A lysine on a surface loop, flanked by glycines, offers a long, positively charged side chain at one edge of the binding site. The target is a peptidase C1A papain C-terminal domain-containing protein from Meloidogyne incognita, and the site also takes in an exposed strand, an aromatic patch and a loop bearing an aspartate. The binder is a nanobody of 122 residues, numbered sequentially rather than by an antibody scheme. All structures and effects on binding here are computed predictions, not measurements.

Target sequence: MALTSVGTLGGEANIKSQLENGPVSAAFVVYEDFNAYTDGVYRHVTGKVKGGHAVVIVGYGTATCNGEKVPFWIIRNSWGPKWGKGGFFYIRRGKDECNIETRGIAYATPKI

Starting binder: QVQLVETGGGLVQAGGSLRLSCAASGNTFSSYSMGWYRQAPGKQRELVAAIMRSGEMLYADSVQGRFTISRDNAKNAVYLQMNSLTPEDTAVYFCNAERRSSILSSNYEDYWGQGTQVTVSS

Here is the predicted structure of the unmutated complex.
């Protein structure tokens, strides 16, 4: 019998570590300005809360714009391949943007 | 309608370099976000690098510092300079062009090239 537990510890560093073992379930607070996202790294600027939404973190990277480096998460959504960027979007990493690093974090943890 | 043609793939030794080029046909190239994605056998296609119409550049962690994306709107081309290659970079590399007015817009445009094979030997 294989022993596996569910880890729920959030935070940028732990999520990055857990991605080596597979995708990380997460949720974030959806604001009105998310509807205007077309490309690039999303962050909330304007608008009111619309609700929460469950997603999957599958990777991460770094963007550059005008010499500024912006860490991001690669997020898989569940609204089909024609939504977003082929079914994905990018959101700021390291600032708990819209609670992406603390809300609903879950992943499989193999036991020693 | 946009057509994309990748060139520059091939076989290279680990530690080596390659430069991929993607030529785009059609009008209004500068209004598209361009990207490079890759797919190894048995794996899902993944982001390598993207360059937005604004000039913002995104890199997946696995290639950060080794790969550089650039675009030349006058030549309707996007490039990927790949340095310090490792066998884990072996994949078919696809060029992508993408445009939409909003995340919920029905005016989503998504074009892909045929892909070019990159093989990195150890």
């Amino acid at each position: 019998m294989a022993l596996t537990s569910v880890g729920t510890l959030g935070g940028e560093a732990n999520i990055k570590s857990q991605l080596e073992n597979g995708p990380v379930s997460a949720a974030f607070v959806v604001y009105e300005d998310f509807n205007a996202y077309t490309d690039g790294v999303y962050r909330h600027v304007t608008g009111k809360v619309k609700g929460g939404h469950a997603v999957v973190i599958v990777g991460y990277g770094t963007a550059t714009c005008n010499g500024e480096k912006v860490p991001f998460w690669i997020i898989r959504n569940s609204w089909g391949p024609k939504w977003g960027k082929g079914g994905f979007f990018y959101i700021r990493r390291g600032k708990d943007e819209c609670n992406i690093e603390t809300r609903g974090i879950a992943y499989a943890t193999p036991k020693i | 309608q946009v057509q994309l043609v990748e060139t520059g793939g091939g076989l290279v030794q680990a530690g080596g370099s390659l430069r991929l080029s993607c030529a785009a046909s059609g009008n209004t190239f500068s209004s598209y976000s361009m990207g490079w994605y890759r797919q190894a056998p048995g794996k899902q296609r993944e982001l390598v690098a993207a360059i937005m119409r604004s000039g913002e550049m995104l890199y997946a962690d696995s290639v950060q510092g080794r790969f550089t994306i650039s675009r030349d709107n006058a030549k309707n081309a996007v490039y990927l300079q790949m340095n310090s290659l490792t066998p884990e970079d072996t994949a078919v590399y696809f060029c992508n062009a993408e445009r939409r007015s909003s995340i919920l817009s029905s005016n989503y445009e998504d074009y892909w090239g045929q892909g070019t094979q990159v093989t990195v030997s150890s």

In the starting model, that lysine, Lys85, forms a salt bridge with Glu98 in the binder's CDR3. The binder's CDR2 region runs along the target strand from Tyr60 to Cys65, pairing backbone to backbone. Each variant is made from the best design so far, the incumbent, and compared with it.

Once the L58I variant is adopted, the binder is predicted to bind the target far more loosely. Leu58 in CDR2 nestles against target Val41, Ala63, Phe72 and Tyr90, whereas the variant has no reliable docked position. Isoleucine is just as hydrophobic but branches nearer the backbone, so this patch probably selects for shape.

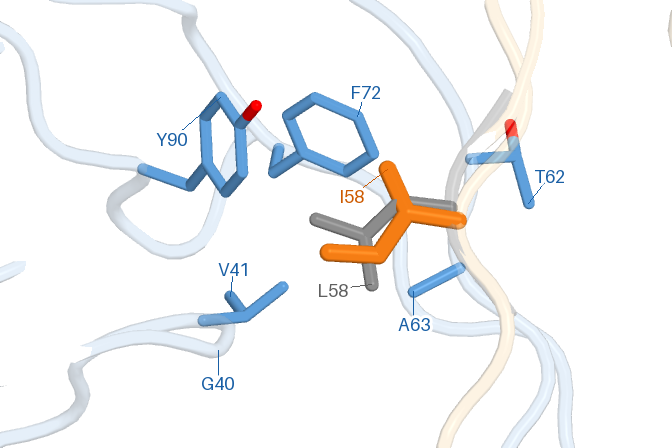
L58I beside target Val41, Ala63, Phe72 and Tyr90, with the old side chain gray, the new one orange and target residues blue. These views use one predicted model apiece and draw its polar contacts as dashes; some don't hold up in repeat predictions, and the text doesn't count them.

Following E56S and Y59W, the binder is expected to bind far less tightly. Its Glu56 lies against target Ala63 and Cys65, and its Tyr59 backbone hydrogen-bonds to target Thr62. The variant cannot be placed with confidence; serine may offer too little surface, or tryptophan too much bulk.

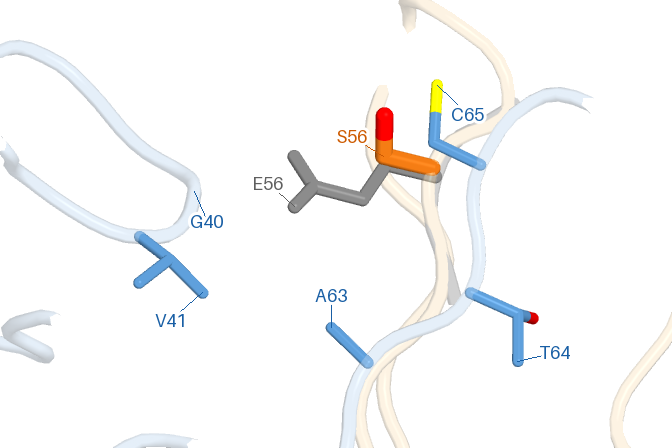
E56S, overlaid on the earlier pose, near target Ala63, Thr64 and Cys65.

The form carrying T28N and M57T grips the target far less tightly in the prediction. Binder Thr28 has no lasting target contact, while Met57 pairs its backbone with target Thr64. That makes position 57 the likelier culprit, but the variant's placement is uncertain and neither substitution is tested alone.

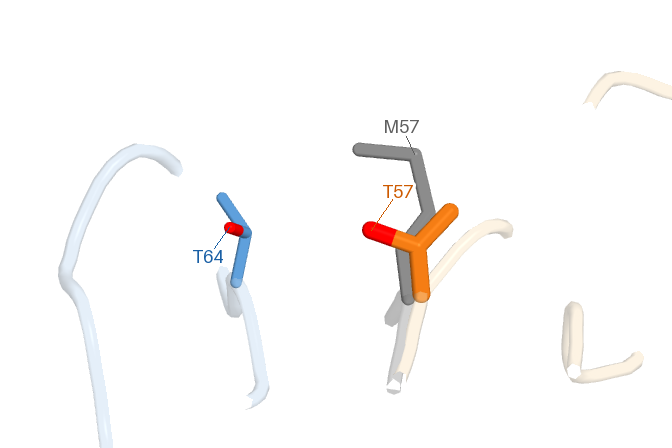
M57T beside target Thr64.

With S33R adopted, modelled binding is far looser. Ser33 in CDR1 hydrogen-bonds to target Asp39, and arginine might seem a natural partner for that acid. Yet no dependable complex emerges, which suggests that there is too little room for a long side chain.

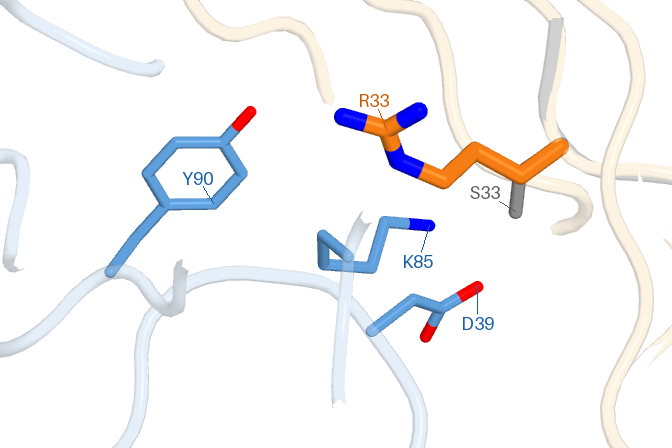
S33R, overlaid on the earlier pose, near target Asp39, Lys85 and Tyr90.

Following L58F, the binder is predicted to hold the target much less tightly. Leucine's fit against target Phe72 and Tyr90 gives way to an unresolved arrangement. An aromatic patch need not welcome another ring, and phenylalanine may be too broad and rigid here.

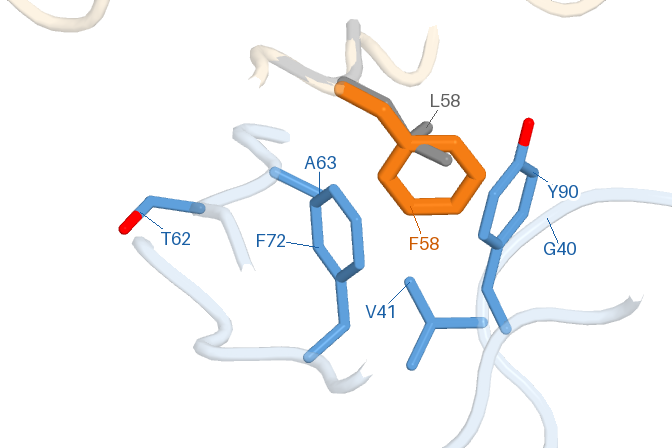
L58F, overlaid on the earlier pose, among target Val41, Ala63, Phe72 and Tyr90.

The form with M52D and L104F has a far weaker predicted grip. Binder Met52 rests on target Asp39 and Gly40, and binder Leu104 on target Asn35. Repulsion between the new aspartate and Asp39 is plausible, but with no trustworthy structure, the larger ring at 104 could equally be responsible.

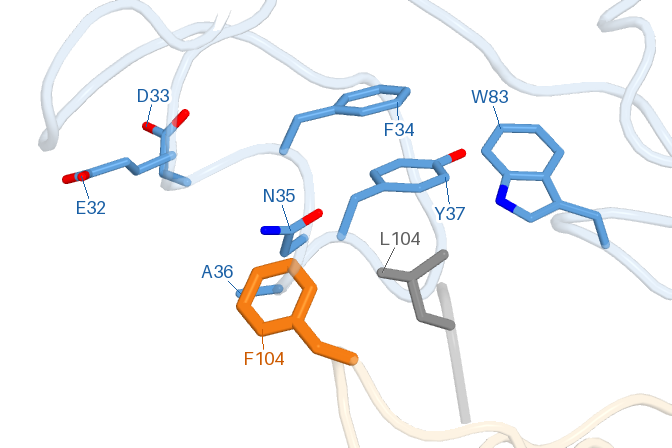
L104F, overlaid on the earlier pose, near target Phe34, Asn35 and Ala36.

Once L58V and I103L are adopted, the binder is expected to bind far more loosely. Ile103 in CDR3 touches target Phe34, Asn35, Tyr37, Trp83 and Gly84, and shares a backbone hydrogen bond with Tyr37. The variant, which finds no convincing position, thus alters both this contact and the Leu58 patch, and either change could be costly.

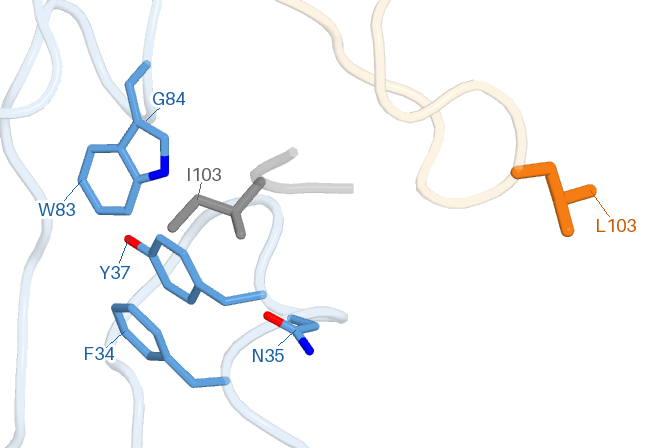
I103L, overlaid on the earlier pose, among target Phe34, Asn35, Tyr37 and Trp83.

Following E56R and S102D, computed binding is far weaker. One substitution reverses the charge beside target Ala63 and Cys65; the other adds an acid where serine only grazes target Asn35, Tyr37 and Thr38. The new complex is too uncertain to show which matters.

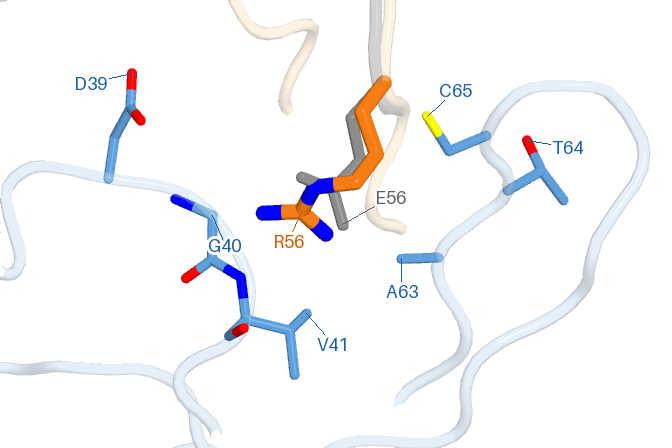
E56R, overlaid on the earlier pose, near target Val41, Ala63 and Cys65.

The Y59R form is predicted to grip the target more tightly, and it becomes the incumbent. Arginine keeps the backbone hydrogen bond that tyrosine makes with target Thr62. Elsewhere, binder Tyr108 gains contact with target Gly86, while binder Ile103 loses its packing against target Tyr37. These shifts do not clearly explain the gain.

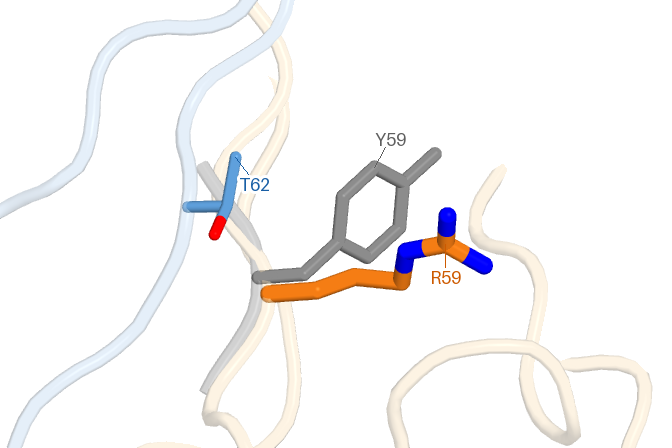
Y59R beside target Thr62.

Once E98H and I103L are adopted, the binder is modelled to bind more tightly, and both are carried forward. His98 still lies against target Lys85 but lacks the salt bridge. Ile103, which in the incumbent rests on target Ala36, becomes a leucine touching target Phe34, Asn35, Tyr37 and Trp83. Hydrogen bonds also appear from binder Asn96 to target Lys85 and from binder Tyr37 to target Tyr90. Better packing may offset the lost charge pair, though the credit cannot be divided.

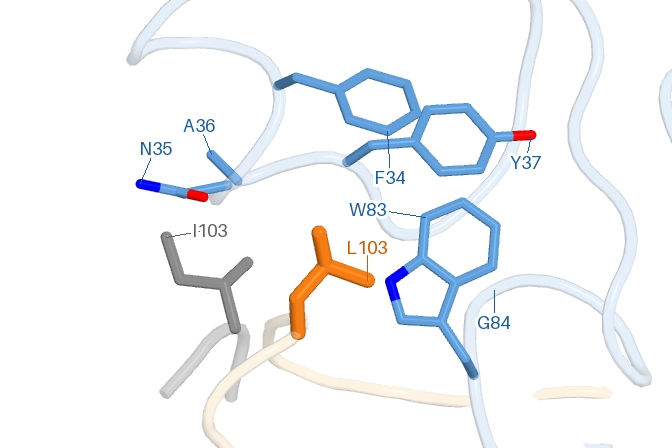
I103L, with the old binder overlaid on the new pose, among target Phe34, Asn35, Ala36, Tyr37 and Trp83.

Following S33D and H98S, the binder is expected to bind far less tightly, and its position becomes doubtful. Asp33 would put an acid where serine hydrogen-bonds to target Asp39, while Ser98 would offer target Lys85 less surface than histidine does. Either could account for the loss.

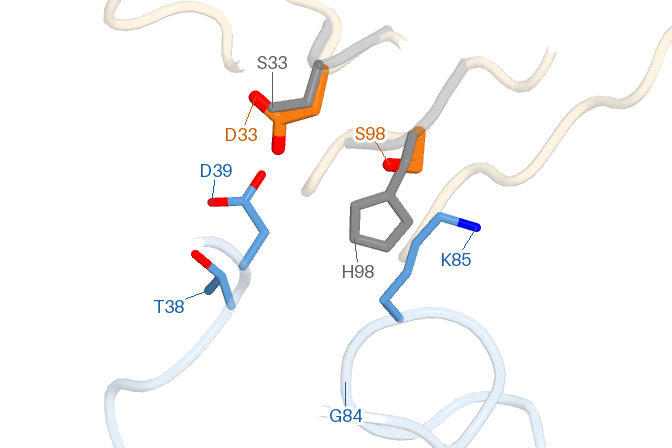
H98S and S33D, overlaid on the earlier pose, near target Asp39 and Lys85.

The H98D form has a tighter predicted grip and takes over as incumbent. Aspartate keeps the packing against target Lys85 and restores a salt bridge, the likely source of the gain. Binder Met52, Leu103 and Ser105 pick up contacts with target Lys85, Ala36 and Lys82, respectively. The hydrogen bonds from binder Tyr37 and Asn96 disappear, as does the contact of Leu103 with target Tyr37.

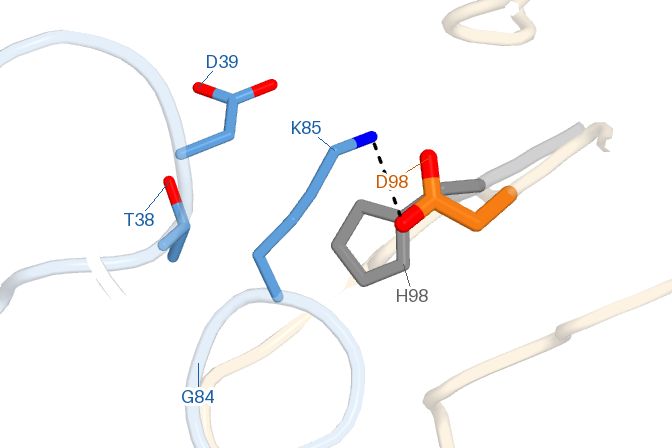
H98D near target Thr38, Asp39, Gly84 and Lys85.

With S33H adopted, the binder is predicted to bind far more loosely. Its Ser33 now only brushes target Asp39 and Lys85, yet histidine leaves no credible docked structure. As with arginine, and possibly aspartate, the trouble may be size: a residue that makes little contact can still need to be small.

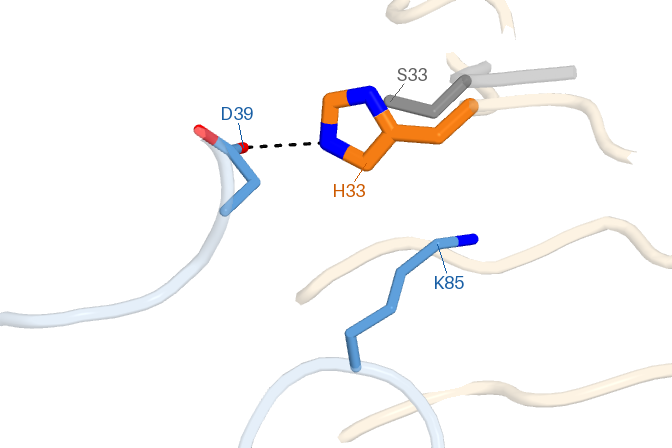
S33H near target Asp39 and Lys85.

Following S105L, modelled binding is much weaker. Ser105 in CDR3 sits against target Lys82, whereas leucine makes no persistent contact with the target. A small polar residue probably suits this stretch of loop better than a bulky hydrophobic one.

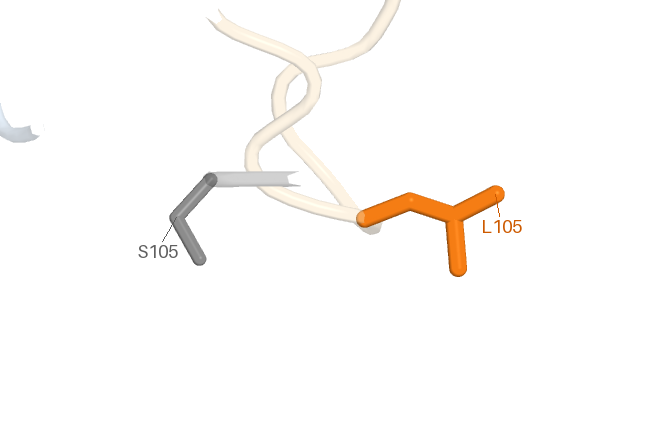
S105L, with the old binder overlaid on the new pose and no target residue close enough to draw.

The R53Y form is computed to grip far less tightly. Arg53 in CDR2 hardly reaches target Asp39, while tyrosine packs against it, bonds to it through the backbone and hydrogen-bonds to target Thr38. Binder Glu56 also gains a bond to the backbone of target Val41. However, the contacts that Met52, Leu103 and Ser105 acquired with H98D vanish, so the local gains may come at the expense of the wider fit.

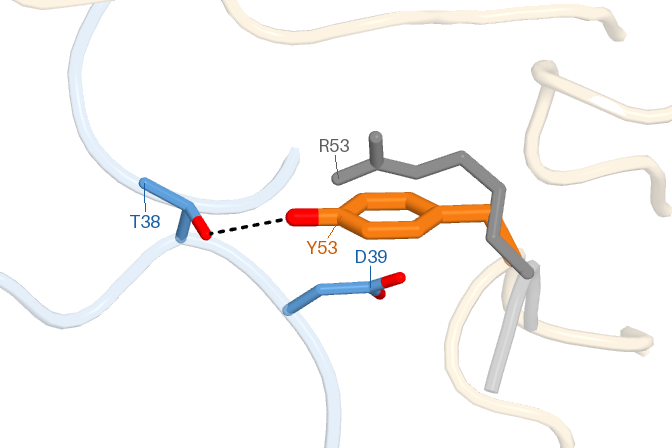
R53Y beside target Thr38 and Asp39.

Once Y108A is adopted, the binder is expected to bind more loosely. Tyr108 in CDR3 lies against target Lys82 and Gly86 and hydrogen-bonds to the Gly86 backbone; alanine keeps none of this. Contacts rearrange elsewhere, with binder Arg53 bonding to target Thr38 as Arg100 leaves it, but they apparently cannot replace the ring and its hydroxyl.

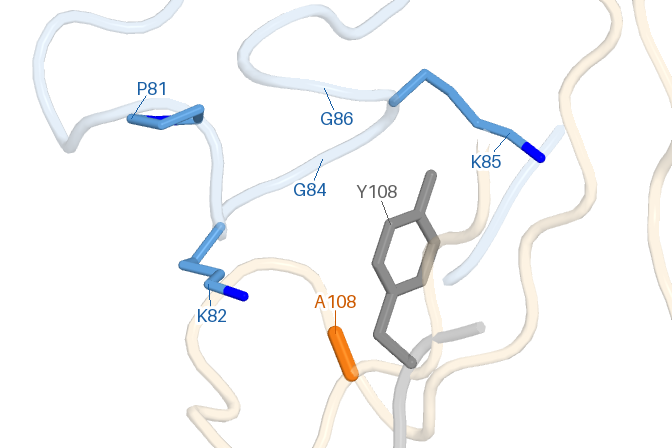
Y108A near target Lys82, Lys85 and Gly86.

Following M52Q, the binder is predicted to bind about as tightly as the incumbent, which stays in place. Methionine's packing against target Asp39 and Lys85 is exchanged for a hydrogen bond from glutamine to Lys85. Between neutral side chains of similar length, this appears to be an even trade.

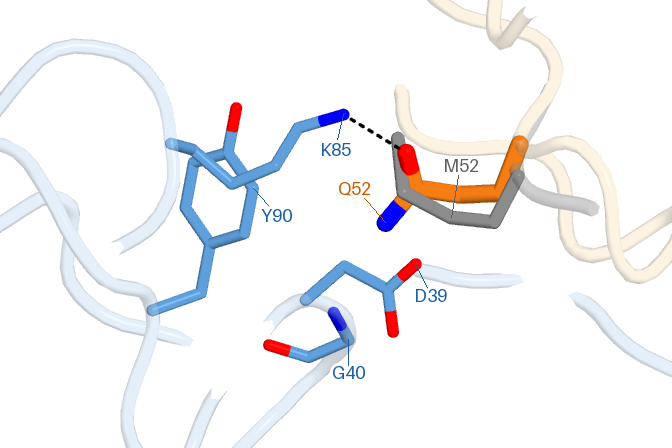
M52Q near target Asp39, Gly40 and Lys85.

The form with R59Y and S105L has a far weaker modelled grip. Tyr59 retains the backbone bond to target Thr62, but Leu105 again loses target Lys82, and binder Arg100 gives up its hydrogen bonds to the backbone of target Lys82 and Gly84. Since S105L alone causes a large drop, this says little about the return to tyrosine.

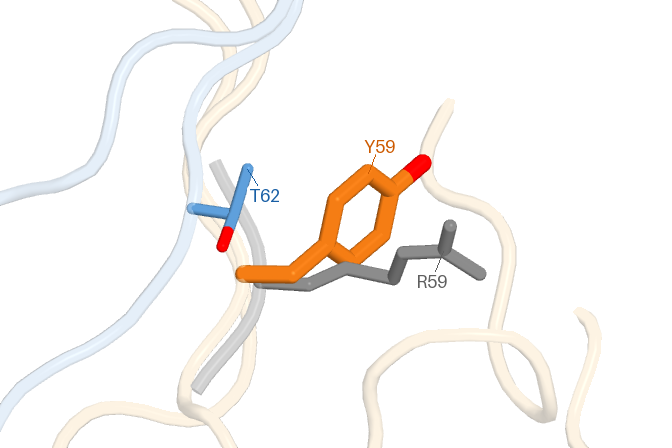
R59Y beside target Thr62.

With L58V adopted, predicted binding is far looser. Leu58 contacts target Ala63, Phe72 and Tyr90, while the valine variant has no well-defined placement. Valine is shorter and, like isoleucine, branches early, so it probably fits the patch poorly. This substitution could also explain the earlier loss when it was paired with I103L.

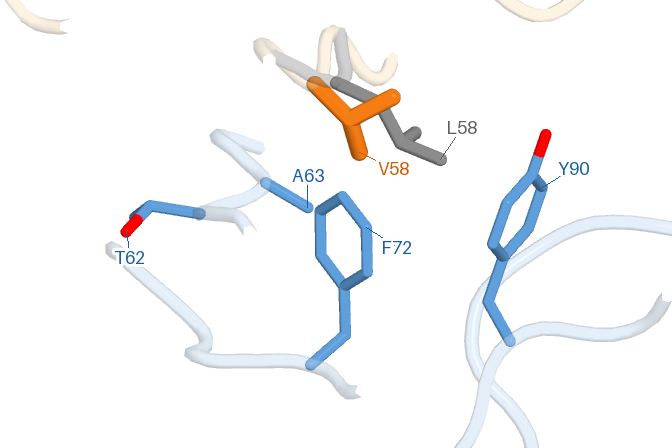
L58V, overlaid on the earlier pose, among target Ala63, Phe72 and Tyr90.

The best design overall carries Y59R, E98D and I103L, with position 98 having passed through histidine. It is predicted to bind far more tightly than the starting binder, and its interface is modelled with confidence.

Final binder: QVQLVETGGGLVQAGGSLRLSCAASGNTFSSYSMGWYRQAPGKQRELVAAIMRSGEMLRADSVQGRFTISRDNAKNAVYLQMNSLTPEDTAVYFCNADRRSSLLSSNYEDYWGQGTQVTVSS

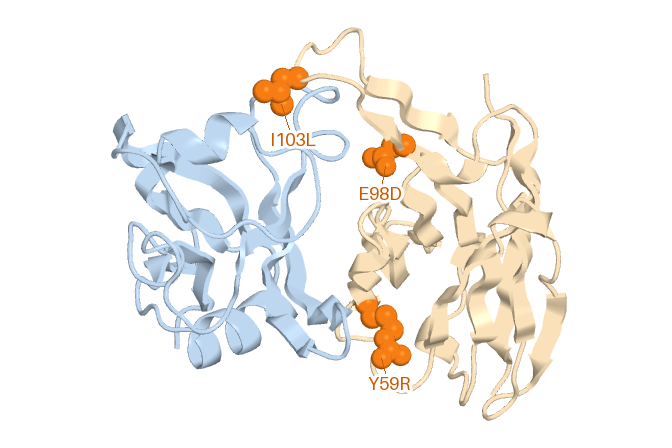
The final complex, with the target pale blue, the binder pale orange and the side chains that differ from the start as orange spheres.

The predictions favor a binder that pairs the backbone of positions 57, 59 and 61 with target Thr64, Thr62 and Tyr60, and covers target Phe72 and Tyr90 with Leu47 and Leu58. Leucine is strongly preferred at 58 over isoleucine, valine and phenylalanine. Arginine is favored over tyrosine at 59, for reasons the contacts leave open.

In CDR3, they favor aspartate over histidine at 98, facing target Lys85, along with a small serine at 105 and a tyrosine at 108 against target Lys82. Arg100 bonds to the backbone of the same target loop, though it is never varied. Leucine at 103 sits against target Ala36, with its own benefit untested. Back in CDR2, position 52 accepts either methionine or glutamine.

The changes predicted to weaken binding, and so best avoided, include enlarging Ser33, reshaping Leu58, placing tyrosine at 53 or leucine at 105, and trimming Tyr108 to alanine. At this site, a matching charge or an added contact seems to help only when the surrounding fit is preserved.